Client: The target is ribonuclease VapC from Thermococcaceae. The site is a mostly helical surface with adjoining loops, and the binder is an antibody Fv.

Target: MGGVAVVDTNVLLYSVNRSSERYEEARDIINSLDRIVLPTIVVYEFVWNLAVAGASPQEAERTLSKILLNERVALADDRGYLLSAFELFGNLGLKHYNDSVILAIAKEVGTLASYDKKLRNRARKVGIKTIPEVLE

Starting design: VH: QVQLVESGGGLVKPGGSLRLSCVSSGFTFSKYEMSWVRQAPGGGLEWVANIYRDGSDTYYVDSVKGRFTSSRDNTKNSLFLQLNSLRAEDTGIYYCTRFRGGLDNWGQGTLVTVSS VL: DVVLTQSPLSLPVILGQPASISCRSSQSSSKKIGIGDLNWFQQRPGQSPRRLIYKISNRDSGVPERFSGSGSGTDFTLEISRVEAEDVGIYYCMQIGLHTETFGQGTKVEIK

Structure prediction before any mutation:
Amino acid sequence: MGGVAVVDTNVLLYSVNRSSERYEEARDIINSLDRIVLPTIVVYEFVWNLAVAGASPQEAERTLSKILLNERVALADDRGYLLSAFELFGNLGLKHYNDSVILAIAKEVGTLASYDKKLRNRARKVGIKTIPEVLE
Amino acid sequence: QVQLVESGGGLVKPGGSLRLSCVSSGFTFSKYEMSWVRQAPGGGLEWVANIYRDGSDTYYVDSVKGRFTSSRDNTKNSLFLQLNSLRAEDTGIYYCTRFRGGLDNWGQGTLVTVSS
Amino acid sequence: DVVLTQSPLSLPVILGQPASISCRSSQSSSKKIGIGDLNWFQQRPGQSPRRLIYKISNRDSGVPERFSGSGSGTDFTLEISRVEAEDVGIYYCMQIGLHTETFGQGTKVEIK
Repeated sequence: MGGVAVVDTNVLLYSVNRSSERYEEARDIINSLDRIVLPTIVVYEFVWNLAVAGASPQEAERTLSKILLNERVALADDRGYLLSAFELFGNLGLKHYNDSVILAIAKEVGTLASYDKKLRNRARKVGIKTIPEVLE
Repeated sequence: QVQLVESGGGLVKPGGSLRLSCVSSGFTFSKYEMSWVRQAPGGGLEWVANIYRDGSDTYYVDSVKGRFTSSRDNTKNSLFLQLNSLRAEDTGIYYCTRFRGGLDNWGQGTLVTVSS
Repeated sequence: DVVLTQSPLSLPVILGQPASISCRSSQSSSKKIGIGDLNWFQQRPGQSPRRLIYKISNRDSGVPERFSGSGSGTDFTLEISRVEAEDVGIYYCMQIGLHTETFGQGTKVEIK
């Protein structure tokens, strides 16, 4: 696979969920990339999901530190995409804003790693490749 | 059936080093995370380390960070734990374990004794 | 860090009677992300630990039906419906963290 991709929140979550059927696949996807583009909105969502799951601040900090210390990770500044995200809504309501910001960044990068069927479909409609290529 | 066999334990003075080995059989070793767990004499179980299935990622209990290093050789179905700067409180039986929704298989352990 | 507190630490039992071991965690269990999942282990005298229960309530292969696990949130229980002589030993709960495993102190089960 190699190359560069935007990594969605659910890929990060599966990559630390040792009980998930997707754990190994998510880690393999991340490890296969030469460069991991990580929008800052994904980081906030990741930490929020760990909190909802009951992780301690110490557990969350250790996990996030390992992700950010990975030299292949490039944090993407989402400030330049806040308004252009609205062009990617299609018929969707405002609650899809965060995903649209992720999609705007992924349009510039060319590839999106995500397990979200709806987001993957939106990505492909605007010429973004998705990984894994097929779900299940 | 799944087997895990530890070796490399022994008597060592404080500040010394040992290298523990665990040879596995009966499963595809390269598909599973592995863990090290220790048990002090007359004491309970303490998790020591985890290592991802390809060896790319390792985690340690705080008391051994910087002193212990886990590694694996998937071509030899072997797991390793390098014990450096040993202290008396490191004394115990060291178990090799397979992670599959928790620690589903354990070796018989190897005894490490750290004594002046 | 996660702390597991087992109760009681010593449990004298009568053959044929039920027995119950409690495990309380400082961290709530969540199946959505797979942290906080609870295992139970048995360590017979002179032997290595053996897993009895994973994911709170699932018996491992070959574990007798008299063993059952239950609980949610921070409170978990291992029950032995009818104690047999071979059940003597030390029982541990263990909670899975993000990258760690945490054990309870153990409960020693002895025949009265």

Consultant: The structures and outcomes here are all computed predictions, not measurements. HC and LC mark the antibody's heavy and light chain residues, and unmarked residues belong to the target. Numbering runs sequentially along each chain.

Client: The first round makes HC Asp57→Asn and LC Ile33→Asn. What happens?

Consultant: They give a predicted gain and become the working design. In CDR-H2, HC Asp57 forms salt bridges with Arg27 and Lys66, whereas the neutral amide rests against Arg27 and hydrogen-bonds to Asn31. In CDR-L1, LC Asn33 keeps a backbone hydrogen bond to Asn17 but gives up packing against Asn49, Leu50 and Ala53. HC Tyr52 also gains hydrogen bonds to Asp28 and the Glu24 backbone. Neither edit can be credited alone.

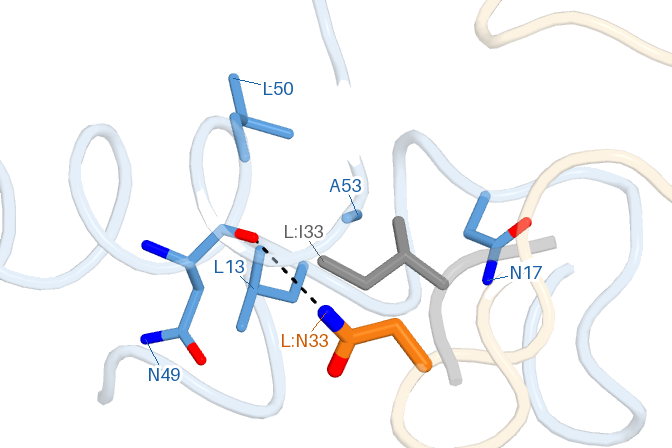
LC Ile33→Asn near Asn17, Asn49, Leu50 and Ala53, with the old side chain gray, the new one orange and target residues blue. In every panel, a dashed line is a polar contact in that particular model; the discussion ignores those that don't recur across predictions.

Client: What about HC Lys31→Pro with LC Asn33→Gln?

Consultant: Predicted affinity is lower, so both are dropped. HC Lys31, in CDR-H1, has no steady contact, and proline only grazes Glu24. LC Gln33 keeps the backbone bond to Asn17. The cost may be indirect, since HC Tyr52 loses its new hydrogen bonds and its packing against Tyr23.

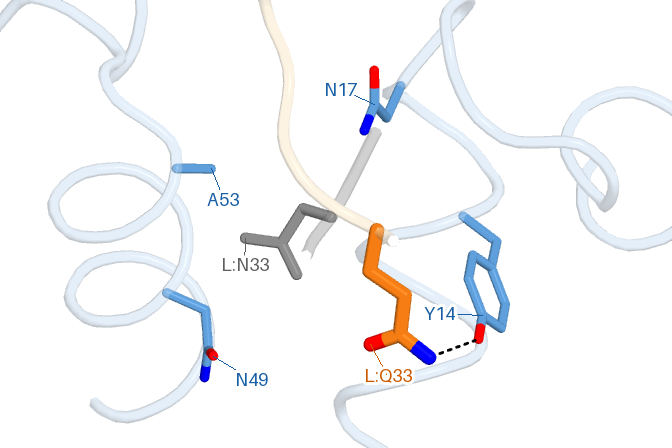
LC Asn33→Gln beside Tyr14, Asn17, Asn49 and Ala53.

Client: And HC Asp54→Leu with LC Ser30→His?

Consultant: A large predicted loss, and the working design stands. HC Asp54 hydrogen-bonds to Asn31, which a leucine side chain cannot do, and LC Ser30 lies against Ala53, where histidine may be too bulky. The variant has no reliable modelled placement, so both explanations are guesses.

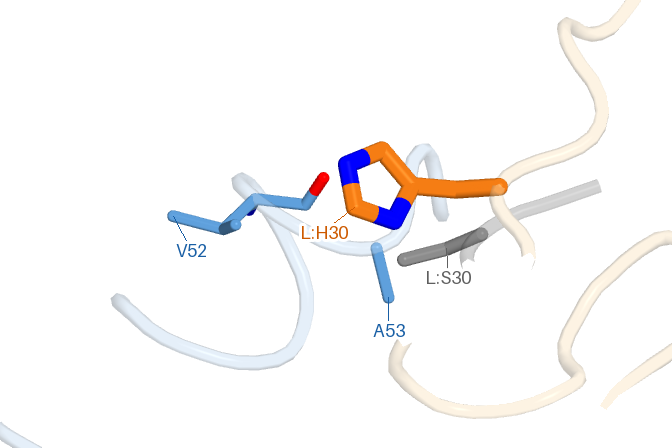
LC Ser30→His beside Val52 and Ala53.

Client: How do HC Ser35→Gln and LC Thr100→Ile fare?

Consultant: Predicted affinity falls sharply, and neither is kept. Both original residues, in CDR-H1 and CDR-L3, just brush Arg18. Larger side chains might crowd it, but the complex is too uncertain to show new contacts.

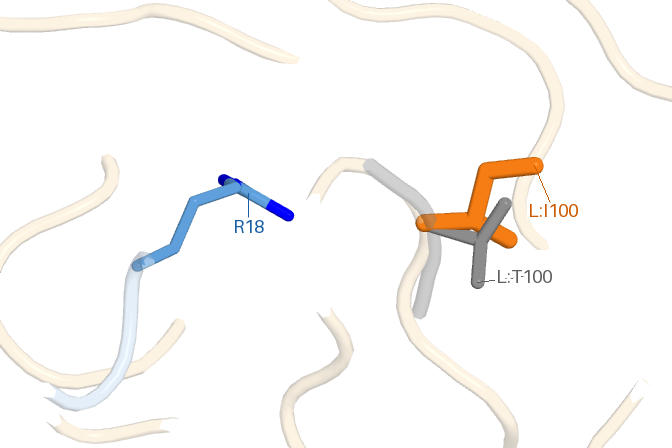
LC Thr100→Ile near Arg18, with the variant laid onto the earlier design's pose.

Client: This round pairs HC Tyr52→Phe with the reversion LC Asn33→Ile.

Consultant: The predicted loss is large, so the pair is discarded. HC Tyr52 lies against Tyr23, Arg27 and Asp28, and phenylalanine lacks the hydroxyl for its bonds to Asp28 and the Glu24 backbone. The reversion puts a hydrophobic group back near Asn17. Without a trustworthy pose, the blame cannot be divided.

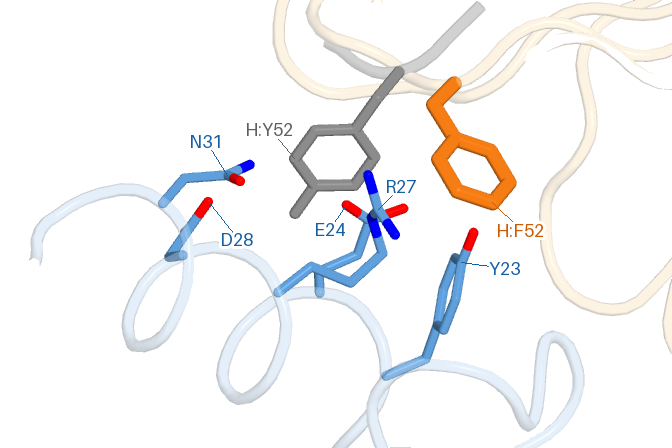
HC Tyr52→Phe among Tyr23, Glu24, Arg27 and Asp28.

Client: What comes of HC Tyr59→Asn and LC Ile96→Tyr?

Consultant: Predicted affinity is about the same, and the working design stays. HC position 59 trades packing against Lys66 for hydrogen bonds to Arg62 and Lys66. LC Tyr96 keeps isoleucine's contact with Arg18 and reaches Ser19 too. HC Tyr52 loses its bonds to Glu24 and Asp28, so the changes may cancel.

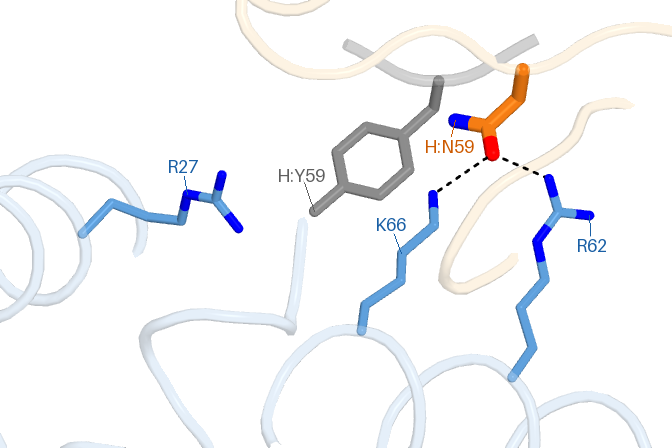
HC Tyr59→Asn with Arg27, Arg62 and Lys66.

Client: And HC Tyr52→Ser together with HC Phe99→Trp?

Consultant: That is a predicted loss, and both are set aside. Serine hardly reaches Arg27, where tyrosine covers a stretch of helix. In CDR-H3, HC Trp99 still lies against Arg18 and adds Ser19. The missing tyrosine ring is a plausible cause, though the pairing leaves that open.

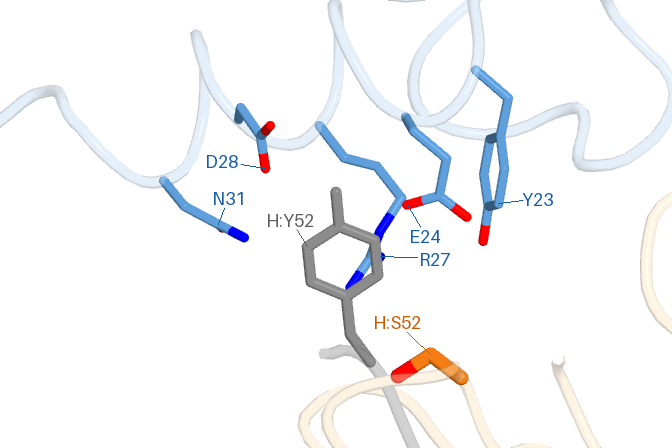
HC Tyr52→Ser facing Tyr23, Glu24, Arg27 and Asp28.

Client: What do HC Ser35→Arg and LC Leu98→Phe do?

Consultant: They make predicted affinity much lower and are not adopted. Arginine would put bulk and like charge near Arg18, while phenylalanine replaces a leucine nestled against Val16 and Leu50. Repulsion is a reasonable suspicion, but no dependable pose emerges to check it.

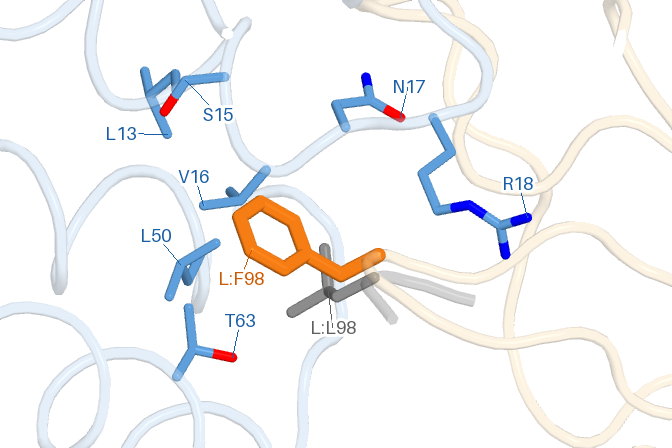
LC Leu98→Phe near Val16, Arg18 and Leu50, with the variant laid onto the earlier design's pose.

Client: Suppose LC Ile96→Tyr comes with LC Asn33→Val.

Consultant: A predicted loss follows, so neither stays. LC Tyr96 again contacts Arg18 and Ser19, but LC Val33 loses the backbone bond to Asn17, only skimming it and Ala53. HC Tyr52 also loses its hydrogen bonds. Valine's branching may disturb CDR-L1, although its effect is not isolated.

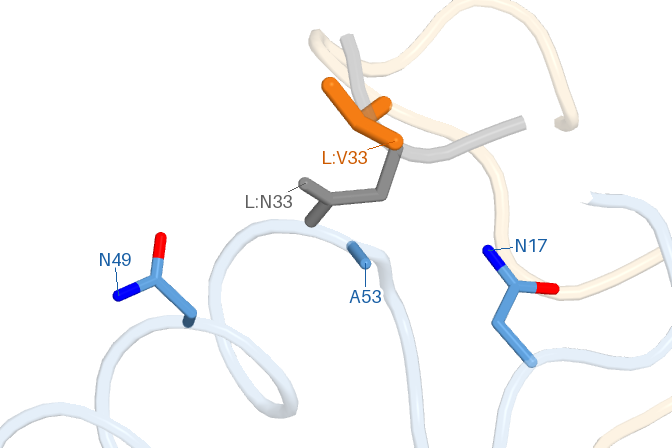
LC Asn33→Val beside Asn17, Asn49 and Ala53.

Client: How about LC Gly34→Ser alone?

Consultant: Predicted affinity is higher, and the edit joins the working design. Glycine makes a backbone hydrogen bond to Ser19, while serine has only glancing contact with Asn17 and Ser19. The contacts don't explain the gain. Serine may restrain a flexible CDR-L1.

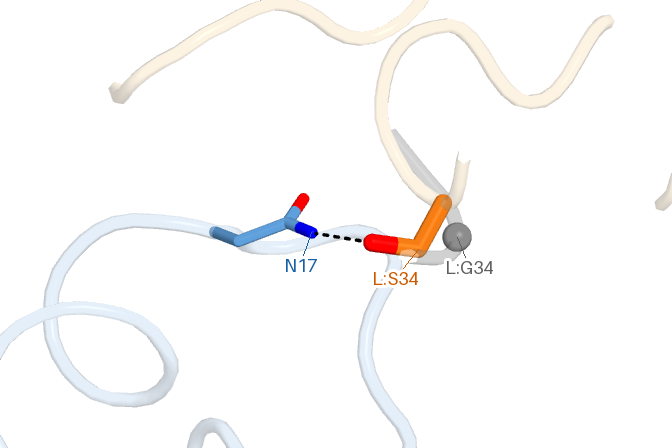
LC Gly34→Ser next to Asn17.

Client: And HC Glu33→Asp?

Consultant: There is essentially no predicted change, so glutamate remains. The shorter acid in CDR-H1 loses the salt bridge to Arg18, but keeps the hydrogen bond to Tyr23 and settles against that residue. HC Arg53 gains contacts with Arg27 and Asp28 as HC Tyr52 loses some of its own, perhaps evening things out.

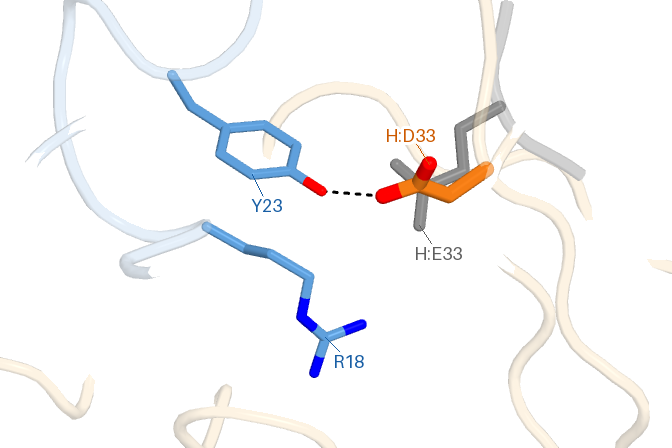
HC Glu33→Asp with Arg18 and Tyr23.

Client: What does HC Phe99→Gln bring?

Consultant: A large predicted loss, so phenylalanine is retained. Its ring lies against Arg18, which glutamine scarcely meets, and HC Asn57 also loses its bond to Asn31. An aromatic face suits arginine's flat, charged end, and this single edit suggests that the pairing matters.

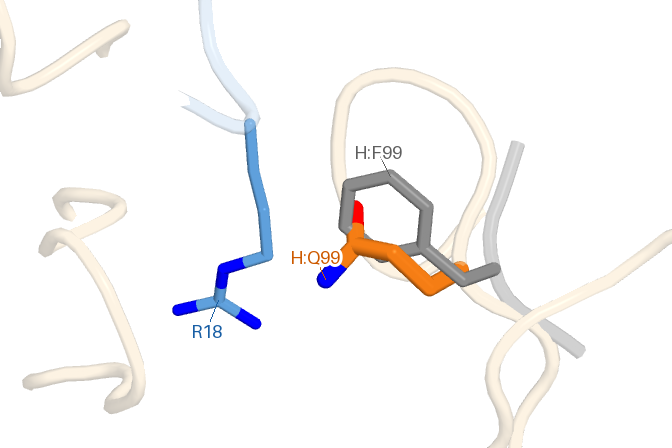
HC Phe99→Gln beside Arg18.

Client: Then comes LC His99→Tyr.

Consultant: This one is a predicted gain and is carried forward. Histidine in CDR-L3 only brushes Arg18, whereas tyrosine fits against Val16, Thr63 and Lys66. The longer side chain probably buries more nonpolar surface, outweighing the hydrogen bonds lost from the HC Thr58 backbone to Lys66 and from LC Gln27 to the Gly54 backbone.

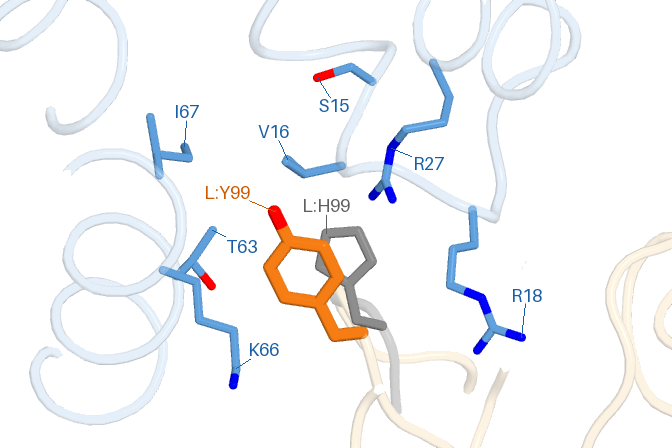
LC His99→Tyr among Val16, Arg18, Thr63 and Lys66.

Client: What about LC Leu98→Trp with LC Glu101→Asp?

Consultant: Predicted affinity rises, and both enter the working design. Tryptophan keeps leucine's contacts with Val16 and Leu50 and exchanges those with Glu59 and Thr63 for Ala53 and Ala55. LC Asp101 preserves the salt bridge to Arg18 with a shorter side chain. A broad ring seems suited to this hydrophobic patch, but either edit could be responsible.

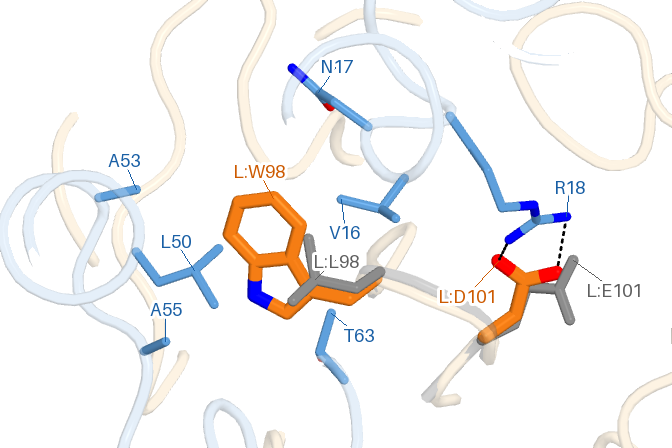
LC Leu98→Trp and LC Glu101→Asp with Val16, Arg18, Leu50, Ala53 and Ala55.

Client: How does a round with HC Arg53→Ser go?

Consultant: It ends in a predicted loss, and arginine stays. That CDR-H2 residue leans on Glu24 and forms a salt bridge with Asp28. Serine bonds to Asn31 instead, and the antibody shifts. HC Asp54 gains a salt bridge to Arg27, but HC Tyr52 loses its hydrogen bonds. This acidic patch appears to prefer a long, positive partner.

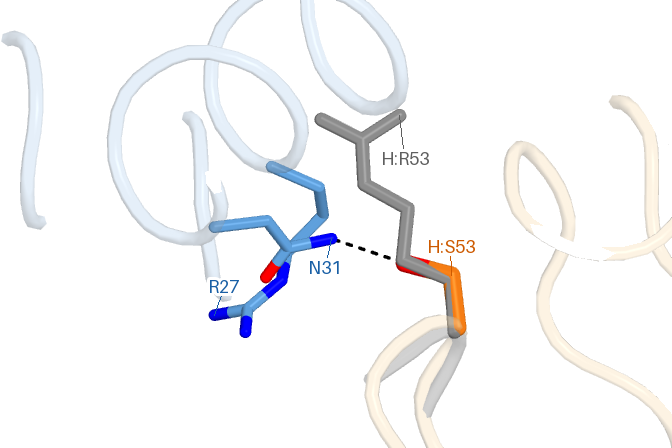
HC Arg53→Ser near Arg27 and Asn31, with the old binder laid onto the new pose.

Client: And HC Phe99→Asp?

Consultant: Predicted affinity is far lower, so the edit is rejected. Aspartate could in principle pair with Arg18, yet no credible placement results. As with glutamine, the likely cost is losing the ring against that arginine.

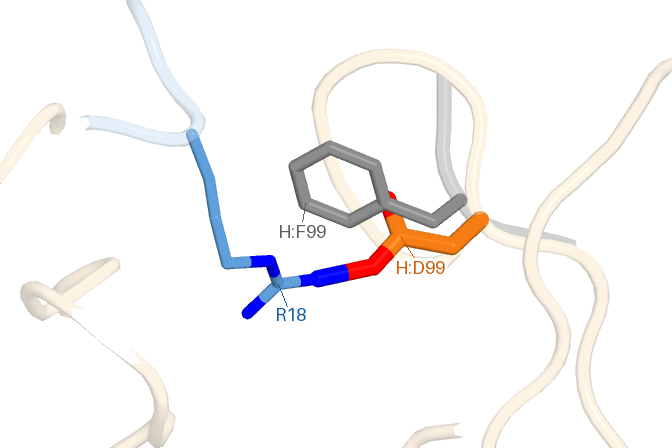
HC Phe99→Asp beside Arg18.

Client: Which design comes out best overall?

Consultant: The one carrying HC Asp57→Asn, LC Ile33→Asn, LC Gly34→Ser, LC Leu98→Trp, LC His99→Tyr and LC Glu101→Asp. Its predicted affinity is far higher than the starting design's, and its interface is modelled with confidence.

Final design: VH: QVQLVESGGGLVKPGGSLRLSCVSSGFTFSKYEMSWVRQAPGGGLEWVANIYRDGSNTYYVDSVKGRFTSSRDNTKNSLFLQLNSLRAEDTGIYYCTRFRGGLDNWGQGTLVTVSS VL: DVVLTQSPLSLPVILGQPASISCRSSQSSSKKNSIGDLNWFQQRPGQSPRRLIYKISNRDSGVPERFSGSGSGTDFTLEISRVEAEDVGIYYCMQIGWYTDTFGQGTKVEIK

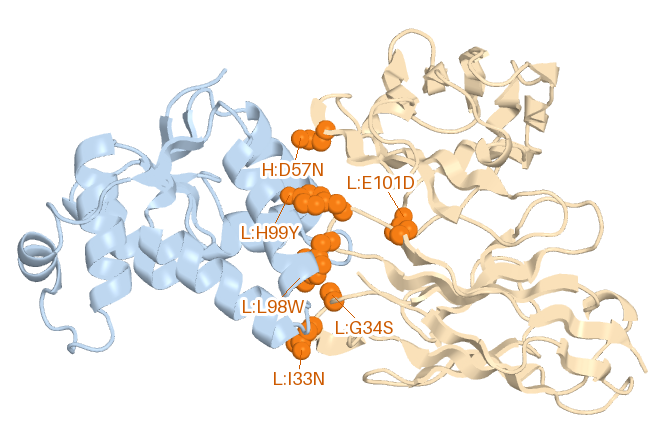
The whole final complex, with the target pale blue, the binder pale orange and side chains that differ from the start as orange spheres.

Client: So what does this target want from a binder?

Consultant: Around Arg18, the predictions favor an aromatic ring, HC Phe99, with acids at HC 33 and LC 101. Along the helix from Tyr23 to Asn31, they favor HC Tyr52 for packing, positive HC Arg53 opposite Asp28, and hydrogen-bonding partners for Asn31 such as HC Asp54 and HC Asn57. Around Val16 they favor large aromatics, with LC Trp98 reaching Leu50, Ala53 and Ala55, and LC Tyr99 reaching Thr63 and Lys66. Near Asn17, they lean toward small polar residues, LC Asn33 and LC Ser34.

Single edits give the clearest support to HC Phe99, HC Arg53, LC Ser34 and LC Tyr99. The predictions argue against replacing the ring at HC 99 with an amide or acid, and against shortening HC Arg53 to serine. Less firmly, because those edits come in pairs, they also discourage enlarging HC Ser35 or LC Ser30, making HC Asp54 hydrophobic, or replacing HC Tyr52.